# Fitting a helical minibinder to a flagellar rod protein

A tyrosine sits midway along a helical face of the flagellar basal body rod protein from a Rhodospirillaceae bacterium. Its broad ring lies on a largely nonpolar strip dotted with arginines, and our 64-residue, two-helix minibinder is modelled along that strip. Every structure and binding effect here, however plausible, is computed rather than measured.

Target sequence: MSIGNAMATAVSGLNNAALTYRTAAHNVVNVRTEGFKALEVRTETHVAGAATVVRRHVVETERPADYAREAITMIQARISYSANAQVITSLGKLSGALFDIKS

Starting binder: DEEILEALFKAIKYVQKAFDIADKFLKRLKNSKKPPTEEEWQDFSNKIEEPFEKSEKALEKLFQ

In silico complex, binder last:
């Protein structure tokens, strides 16, 4: 896996985690809203030539918002977000260090 | 490359702010003997979206 591919993967994970977190937070806001159905992030994969394109979208489920479920989702998404952010930071440092050394 | 990293770090800082806002509210829900007031619910609803919007704006450079 190249540095460019690792960066793209980390950015994709970062965006997915942020969307998941944001969607869960929206559900929490609506836990008291009558008739509100919880939103969920779903991932759709497309093949475009030799590449795989991952698209994410928010859908309405059949279930009401549940604070406990959404809080767990937010904790998990935050952990995933932070892990991807650490990868991005590390890759940025590697790029800078390599440039400074003039390998 | 540098512009991409700057945009990513900026976006990350905004989302981390959203994490702090939500963490405080979730702790309020979990640990409080009293439920949040209507004002507290509305405050969370109003505050939580802005950091995500700013994060998305910071990332617009990556998707030009």

That tyrosine is the target's Y81. Each design makes a few swaps in the template, meaning the best binder so far, and is compared with it. Swapped residues always belong to the binder.

## I12L/A18S/F63S

I12 nestles against target L14, Y81 and A85, binder A18 grazes target Y21, and F63 has no steady partner. Would these swaps make predicted binding worse or better?

Result: Far worse, so the template stays.

No reliable binding pose emerges. Leucine branches differently from isoleucine and may fit poorly here, though either serine could also weaken the binder's core.

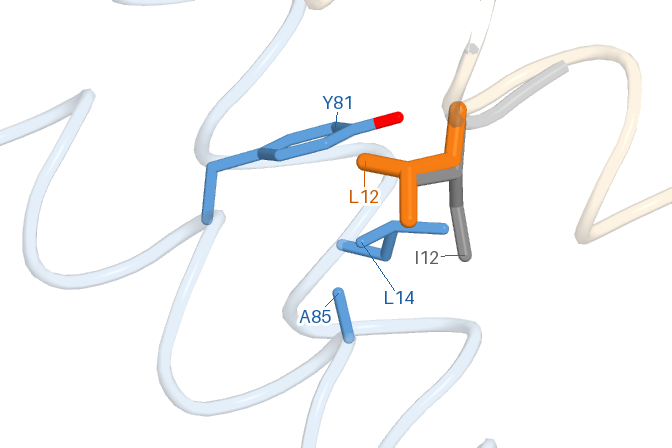
I12L overlaid on the template's pose beside target L14, Y81 and A85, with the old side chain gray, the new one orange and target residues blue. The close-ups each come from a single predicted structure, whose polar contacts are dashed; a bond that most other predictions lack is treated as absent in the text.

## L29I/W41Y

L29 rests on target Y67, while W41 covers target V28, V29, V31 and R32. Would this pair disrupt binding?

Result: No, it enhances predicted binding and becomes the template.

I29 keeps Y67, and Y41 keeps V29, V31 and R32. Binder F25 loses target V28, and binder E49 loses its salt bridge to target R22. The smaller ring may suit this partly polar patch, but the contacts don't explain the gain.

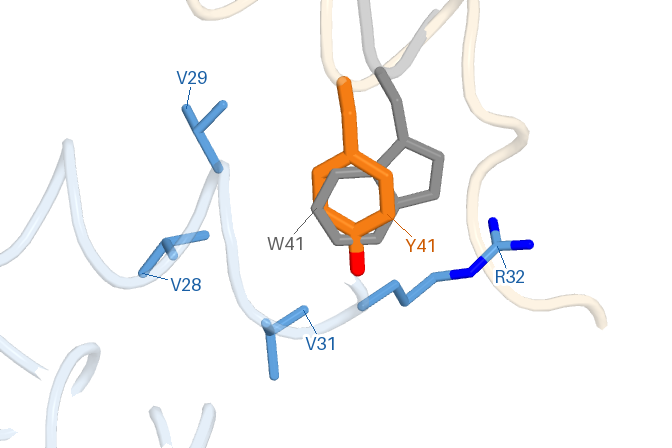
W41Y beside target V28, V29, V31 and R32.

## A18L/F19L

Binder A18 brushes target Y21, and F19 lies against target Y21, R78 and Y81. Does this variant outperform the template?

Result: No, it is predicted to underperform badly and is dropped.

The binder finds no convincing pose. Leucine lacks the flat face that F19 offers the tyrosines, and extra bulk at position 18 could crowd the helices.

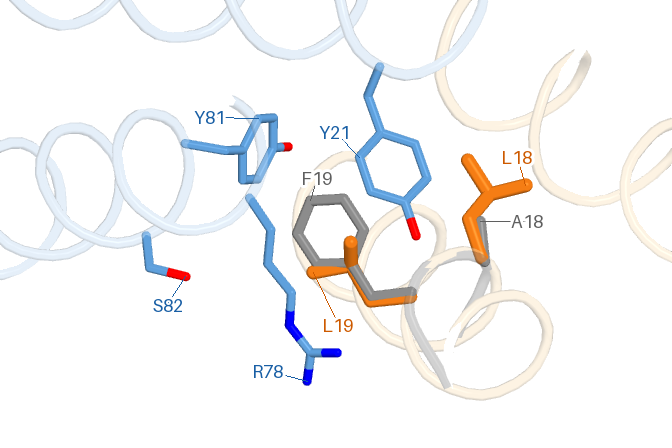
F19L and A18L overlaid on the template's pose, near target Y21, R78, Y81 and S82.

## A18S/F19M/P36I

The same two positions change along with loop residue P36, whose backbone hydrogen-bonds to target R32. Would this make the binder better?

Result: Probably not; it looks far worse, and the template stands.

The pose is again uncertain. Flexible methionine may be a poor substitute for a ring, although losing proline could also reshape the loop.

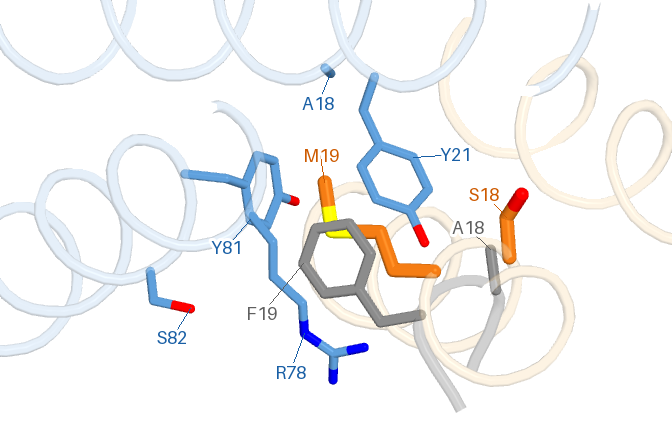
F19M and A18S near target A18, Y21, R78, Y81 and S82.

## L5F/Q16F/E56D

L5 touches target G92, Q16 has no lasting contact, and E56 forms a salt bridge with target R22. Do these swaps raise, lower or preserve binding?

Result: They raise predicted binding, and all three carry forward.

F5 spreads across target M7, I88, L91 and G92, while F16 reaches target Y81 and S82. D56 keeps the bridge, and binder L8 gains target M7. Glycine has no side chain, so G92 plausibly leaves room for a ring. Added nonpolar burial probably helps, though no swap is tested alone.

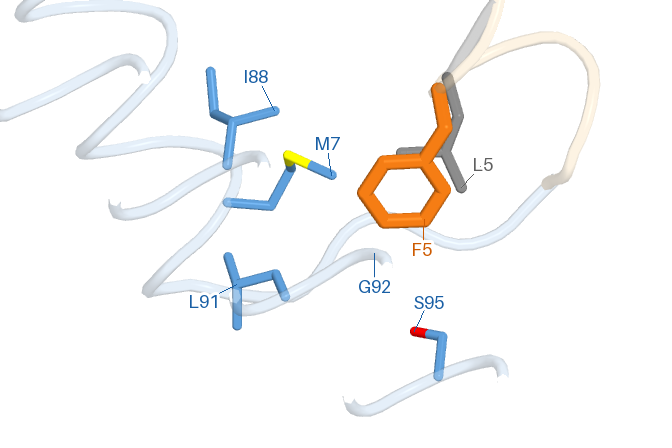
L5F among target M7, I88, L91, G92 and S95.

## F19L/E38L/F52L

F19 meets target Y21, R78 and Y81, E38 now only skims target R32, and F52 leans on target Y21 and R22. How does turning all three into leucine affect recognition?

Result: Predicted recognition suffers greatly, so we keep the template.

No dependable pose remains. Both phenylalanines flank target Y21, and removing them together may undo the central packing.

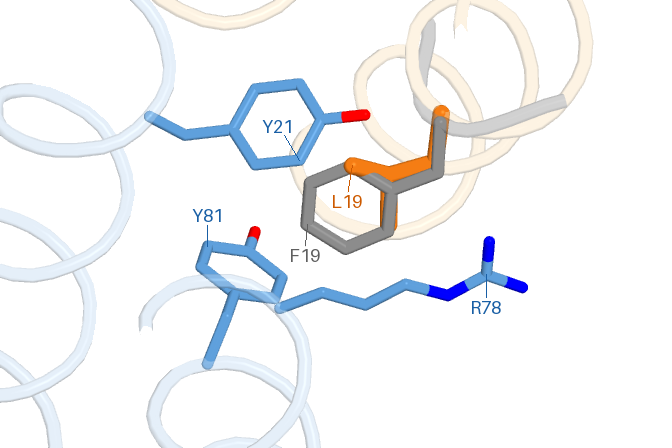
F19L overlaid on the template's pose beside target Y21, R78 and Y81.

## K30E/E38D/S45G

K30 has no steady contact, E38 skims target R32, and S45 sits against target V29. Would the binder be worse or better with these swaps?

Result: Better, by prediction, and this is the new template.

E30 packs against target Y67 and hydrogen-bonds to it, D38 forms a salt bridge with R32, and G45 hardly reaches V29. Carboxylates suit both a tyrosine hydroxyl and a positive arginine, so the polar contacts are a likely source of the gain.

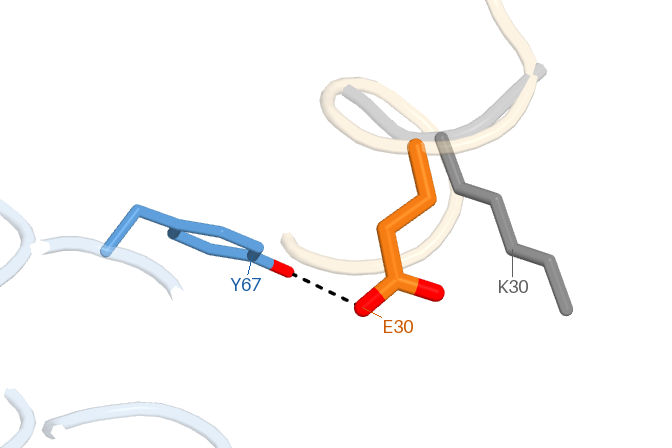
K30E beside target Y67.

## D1E/F16W/F19Y

D1 grazes target F99, F16 now rests on target S82, and F19 contacts target Y21, R78 and Y81. Would these swaps disrupt binding?

Result: Yes, predicted binding weakens, and the swaps are discarded.

Y19 keeps the same partners, but E1 and W16 hold none. Tryptophan may be too large for its spot, or the hydroxyl of Y19 may be costly to bury.

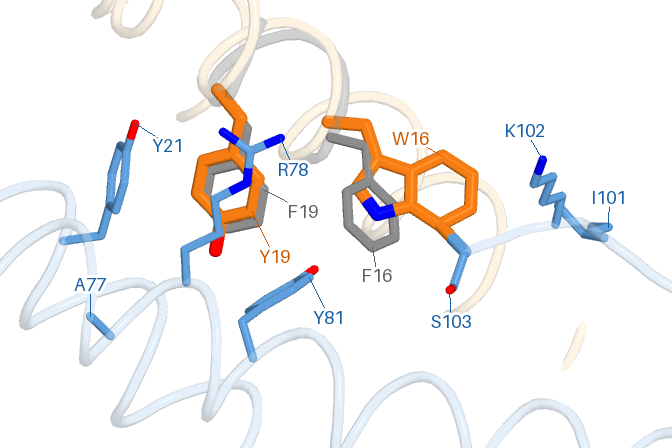
F19Y and F16W, with target residues including Y21, A77, R78 and Y81.

## E3R/D23E/E53D

E3 has no regular partner, while D23 and E53 lightly touch target R78 and R22, respectively. Does this variant beat the template?

Result: No, predicted performance is on par, and the template stays.

E23 forms a salt bridge with R78 and D53 with R22, while R3 finds no partner. Exposed charge pairs compete with water, which may explain why they add so little.

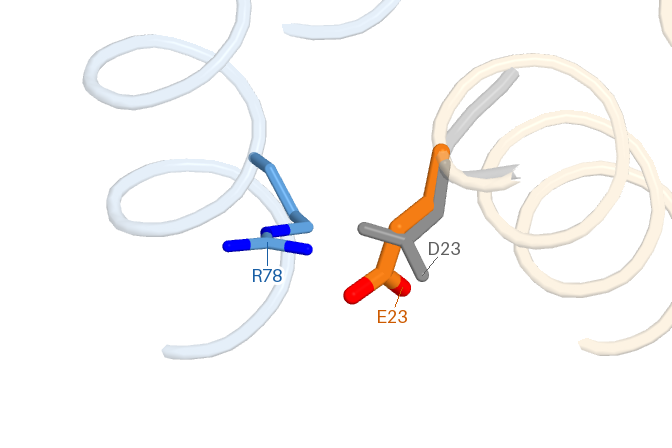
D23E beside target R78.

## F5L/D23T/F52Q

F5 covers target M7, I88, L91, G92 and S95, D23 brushes target R78, and F52 contacts target Y21 and R22. Would these swaps improve the binder?

Result: Probably not; it looks much worse and is set aside.

The model gives no trustworthy pose. The starting binder docks with leucine at position 5, so suspicion falls more on F52Q, which trades a nonpolar ring for a polar amide.

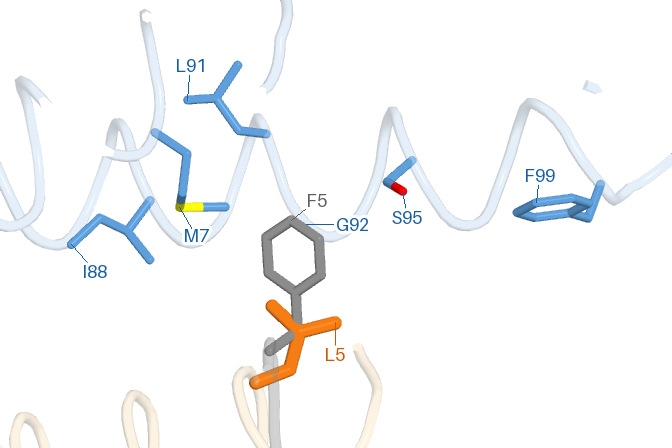
F5L near target M7, I88, L91, G92, S95 and F99.

## D1S/L8V/F9L

D1 grazes target F99, L8 meets target M7, V11 and I88, and F9 lies on target I88 and T89. Is binding raised, lowered or preserved?

Result: It is predicted to be preserved, with no change of template.

S1 makes no steady contact, V8 loses M7, and L9 only skims T89. Binder F5 also loses target M7, L91 and S95. This end of the interface apparently tolerates thinner packing.

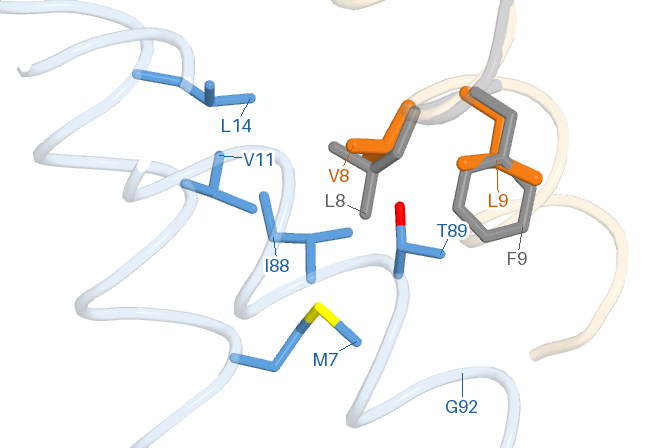
L8V and F9L near target M7, V11, L14, I88, T89 and G92.

## G45A/F52E

G45 lies just within reach of target V29, and F52 packs against target Y21 and R22. What happens to recognition?

Result: It suffers severely in the prediction, so neither swap is kept.

No clear pose forms. Earlier templates accommodate serine at position 45, making alanine the less likely culprit. Glutamate could in principle pair with R22, but probably cannot replace the ring's packing.

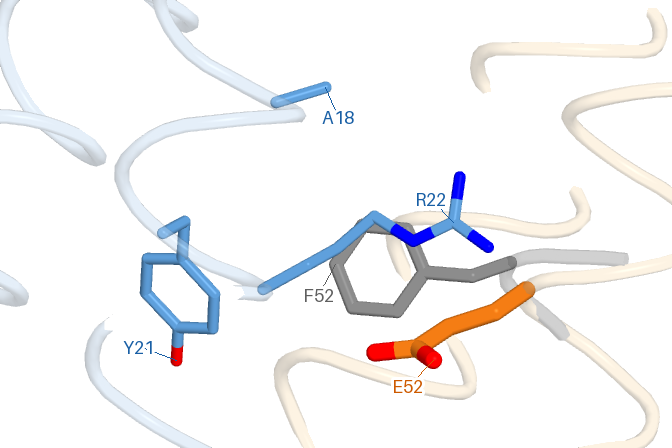
F52E overlaid on the template's pose near target A18, Y21 and R22.

## E49N/A58V

Neither E49 nor A58 holds a steady target contact. Would swapping them make binding worse or better?

Result: Neither, by prediction, and the template remains.

The new residues also stay clear of the target, which probably explains the tolerance. Binder F52 picks up target A18 without evident benefit.

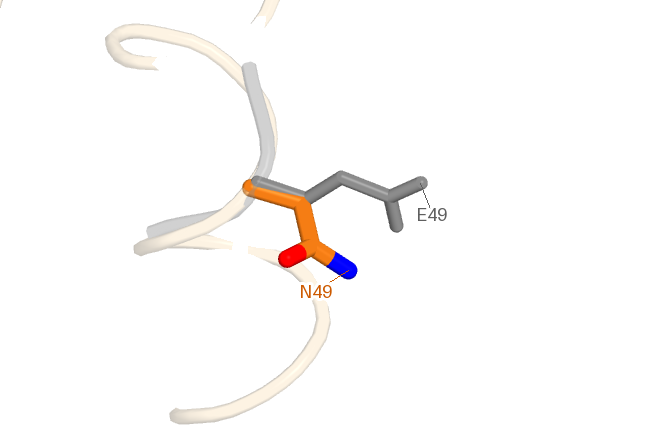
E49N, with no target residue close enough to draw.

## F5S/I12L/F52L

F5 covers the patch around target G92, I12 meets target L14, Y81 and A85, and F52 contacts target Y21 and R22. Would these swaps disrupt binding?

Result: Yes, predicted binding is heavily disrupted, and the variant is dropped.

The binder has no reliable placement. Packing changes at widely separated spots, so blame can't be assigned, though I12L and F52L each appear in an earlier steep loss.

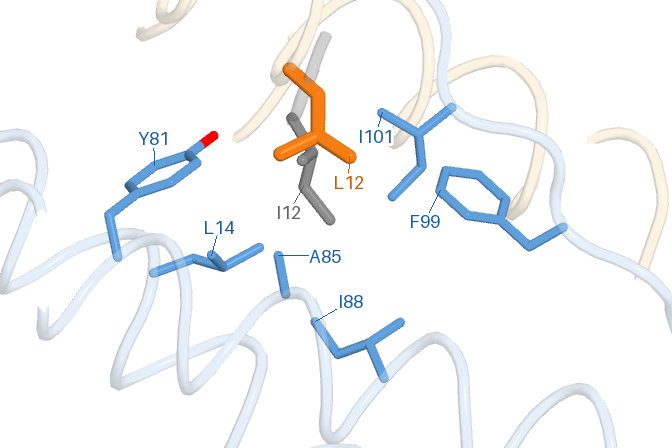
I12L, with target residues including L14, Y81, A85 and I88.

## F5Y/I12A/F52Y

The same positions change, facing the target's G92 patch, Y81 and Y21, respectively. Does this version outperform the template?

Result: No, it falls far short in the prediction, and the template holds.

Again the pose is unresolved. Alanine could leave a cavity beside Y81, and the new hydroxyls may sit badly against nonpolar surfaces. Keeping rings at positions 5 and 52 is not enough in this combination.

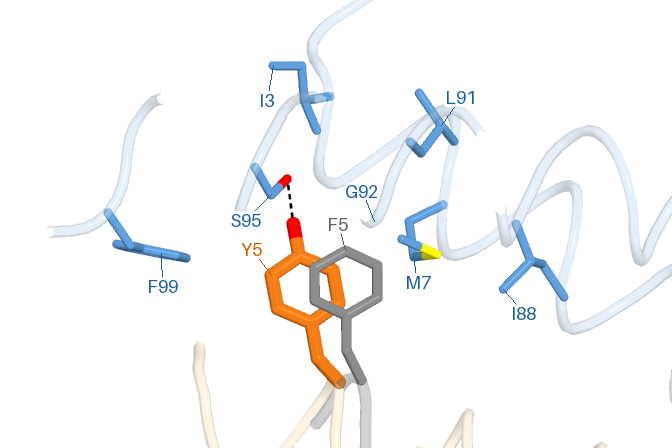
F5Y near target I3, M7, I88, L91, G92, S95 and F99.

## L8V/A22G/Q42E

L8 contacts target M7, V11 and I88, A22 rests on target Y21, and Q42 brushes target V29. Would this make a better binder?

Result: Probably not; it looks unchanged, so the template stays.

V8 loses M7, G22 only grazes target Y21 and M74, and E42 has no steady partner. Meanwhile binder F25, F44 and F52 gain target V28, A25 and A18, respectively, perhaps offsetting the losses.

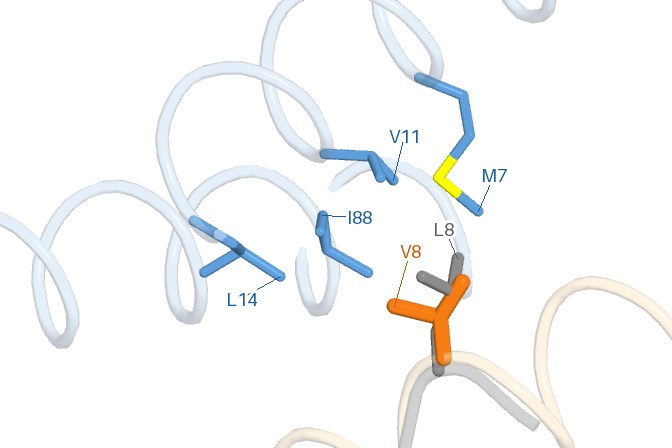
L8V near target M7, V11, L14 and I88.

## L8F/F16T

L8 sits against target M7, V11 and I88, and F16 against target S82. Do these swaps raise, lower or preserve binding?

Result: They preserve predicted binding and are not adopted.

F8 adds target L14, while T16 makes no lasting contact. Binder I12 loses L14 and binder F9 loses target I88, so the larger ring seems mainly to redistribute packing.

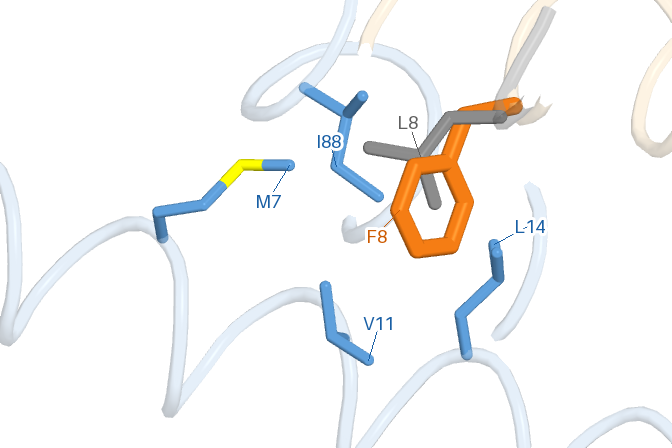
L8F near target M7, V11, L14 and I88.

## The best design

The best binder carries L5F/Q16F/L29I/K30E/E38D/W41Y/S45G/E56D. It is predicted to bind far better than the starting design, with a confidently modelled interface.

Final binder: DEEIFEALFKAIKYVFKAFDIADKFLKRIENSKKPPTDEEYQDFGNKIEEPFEKSDKALEKLFQ

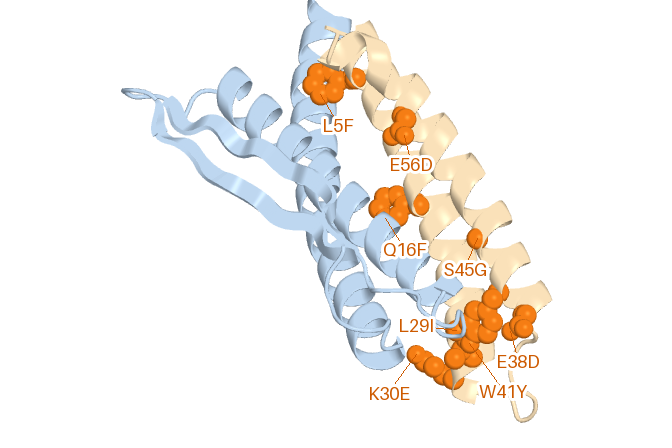
The final complex, with the target pale blue, the binder pale orange and side chains that differ from the start as orange spheres.

## What this target wants

The predictions favor a nonpolar center, with binder I12 against target L14, Y81 and A85, and binder F19 and F52 flanking target Y21. Every design that alters one of these three fares worse, although always alongside other swaps.

Toward one end, they favor binder F5 over the target's G92 patch. Toward the other, they favor binder I29 and E30 at target Y67, and binder Y41 and F44 on target V28 and V29. Acidic binder residues D38 and D56 complement target R32 and R22. These preferences also come from grouped swaps.

Binder position 8 accepts valine, leucine or phenylalanine, and position 16 can do without its ring, at least alongside F8. Extra salt bridges at the rim bring no clear predicted gain. Above all, the predictions argue against shrinking, reshaping or adding polarity to the side chains at binder positions 12, 19 and 52, even through swaps that look conservative.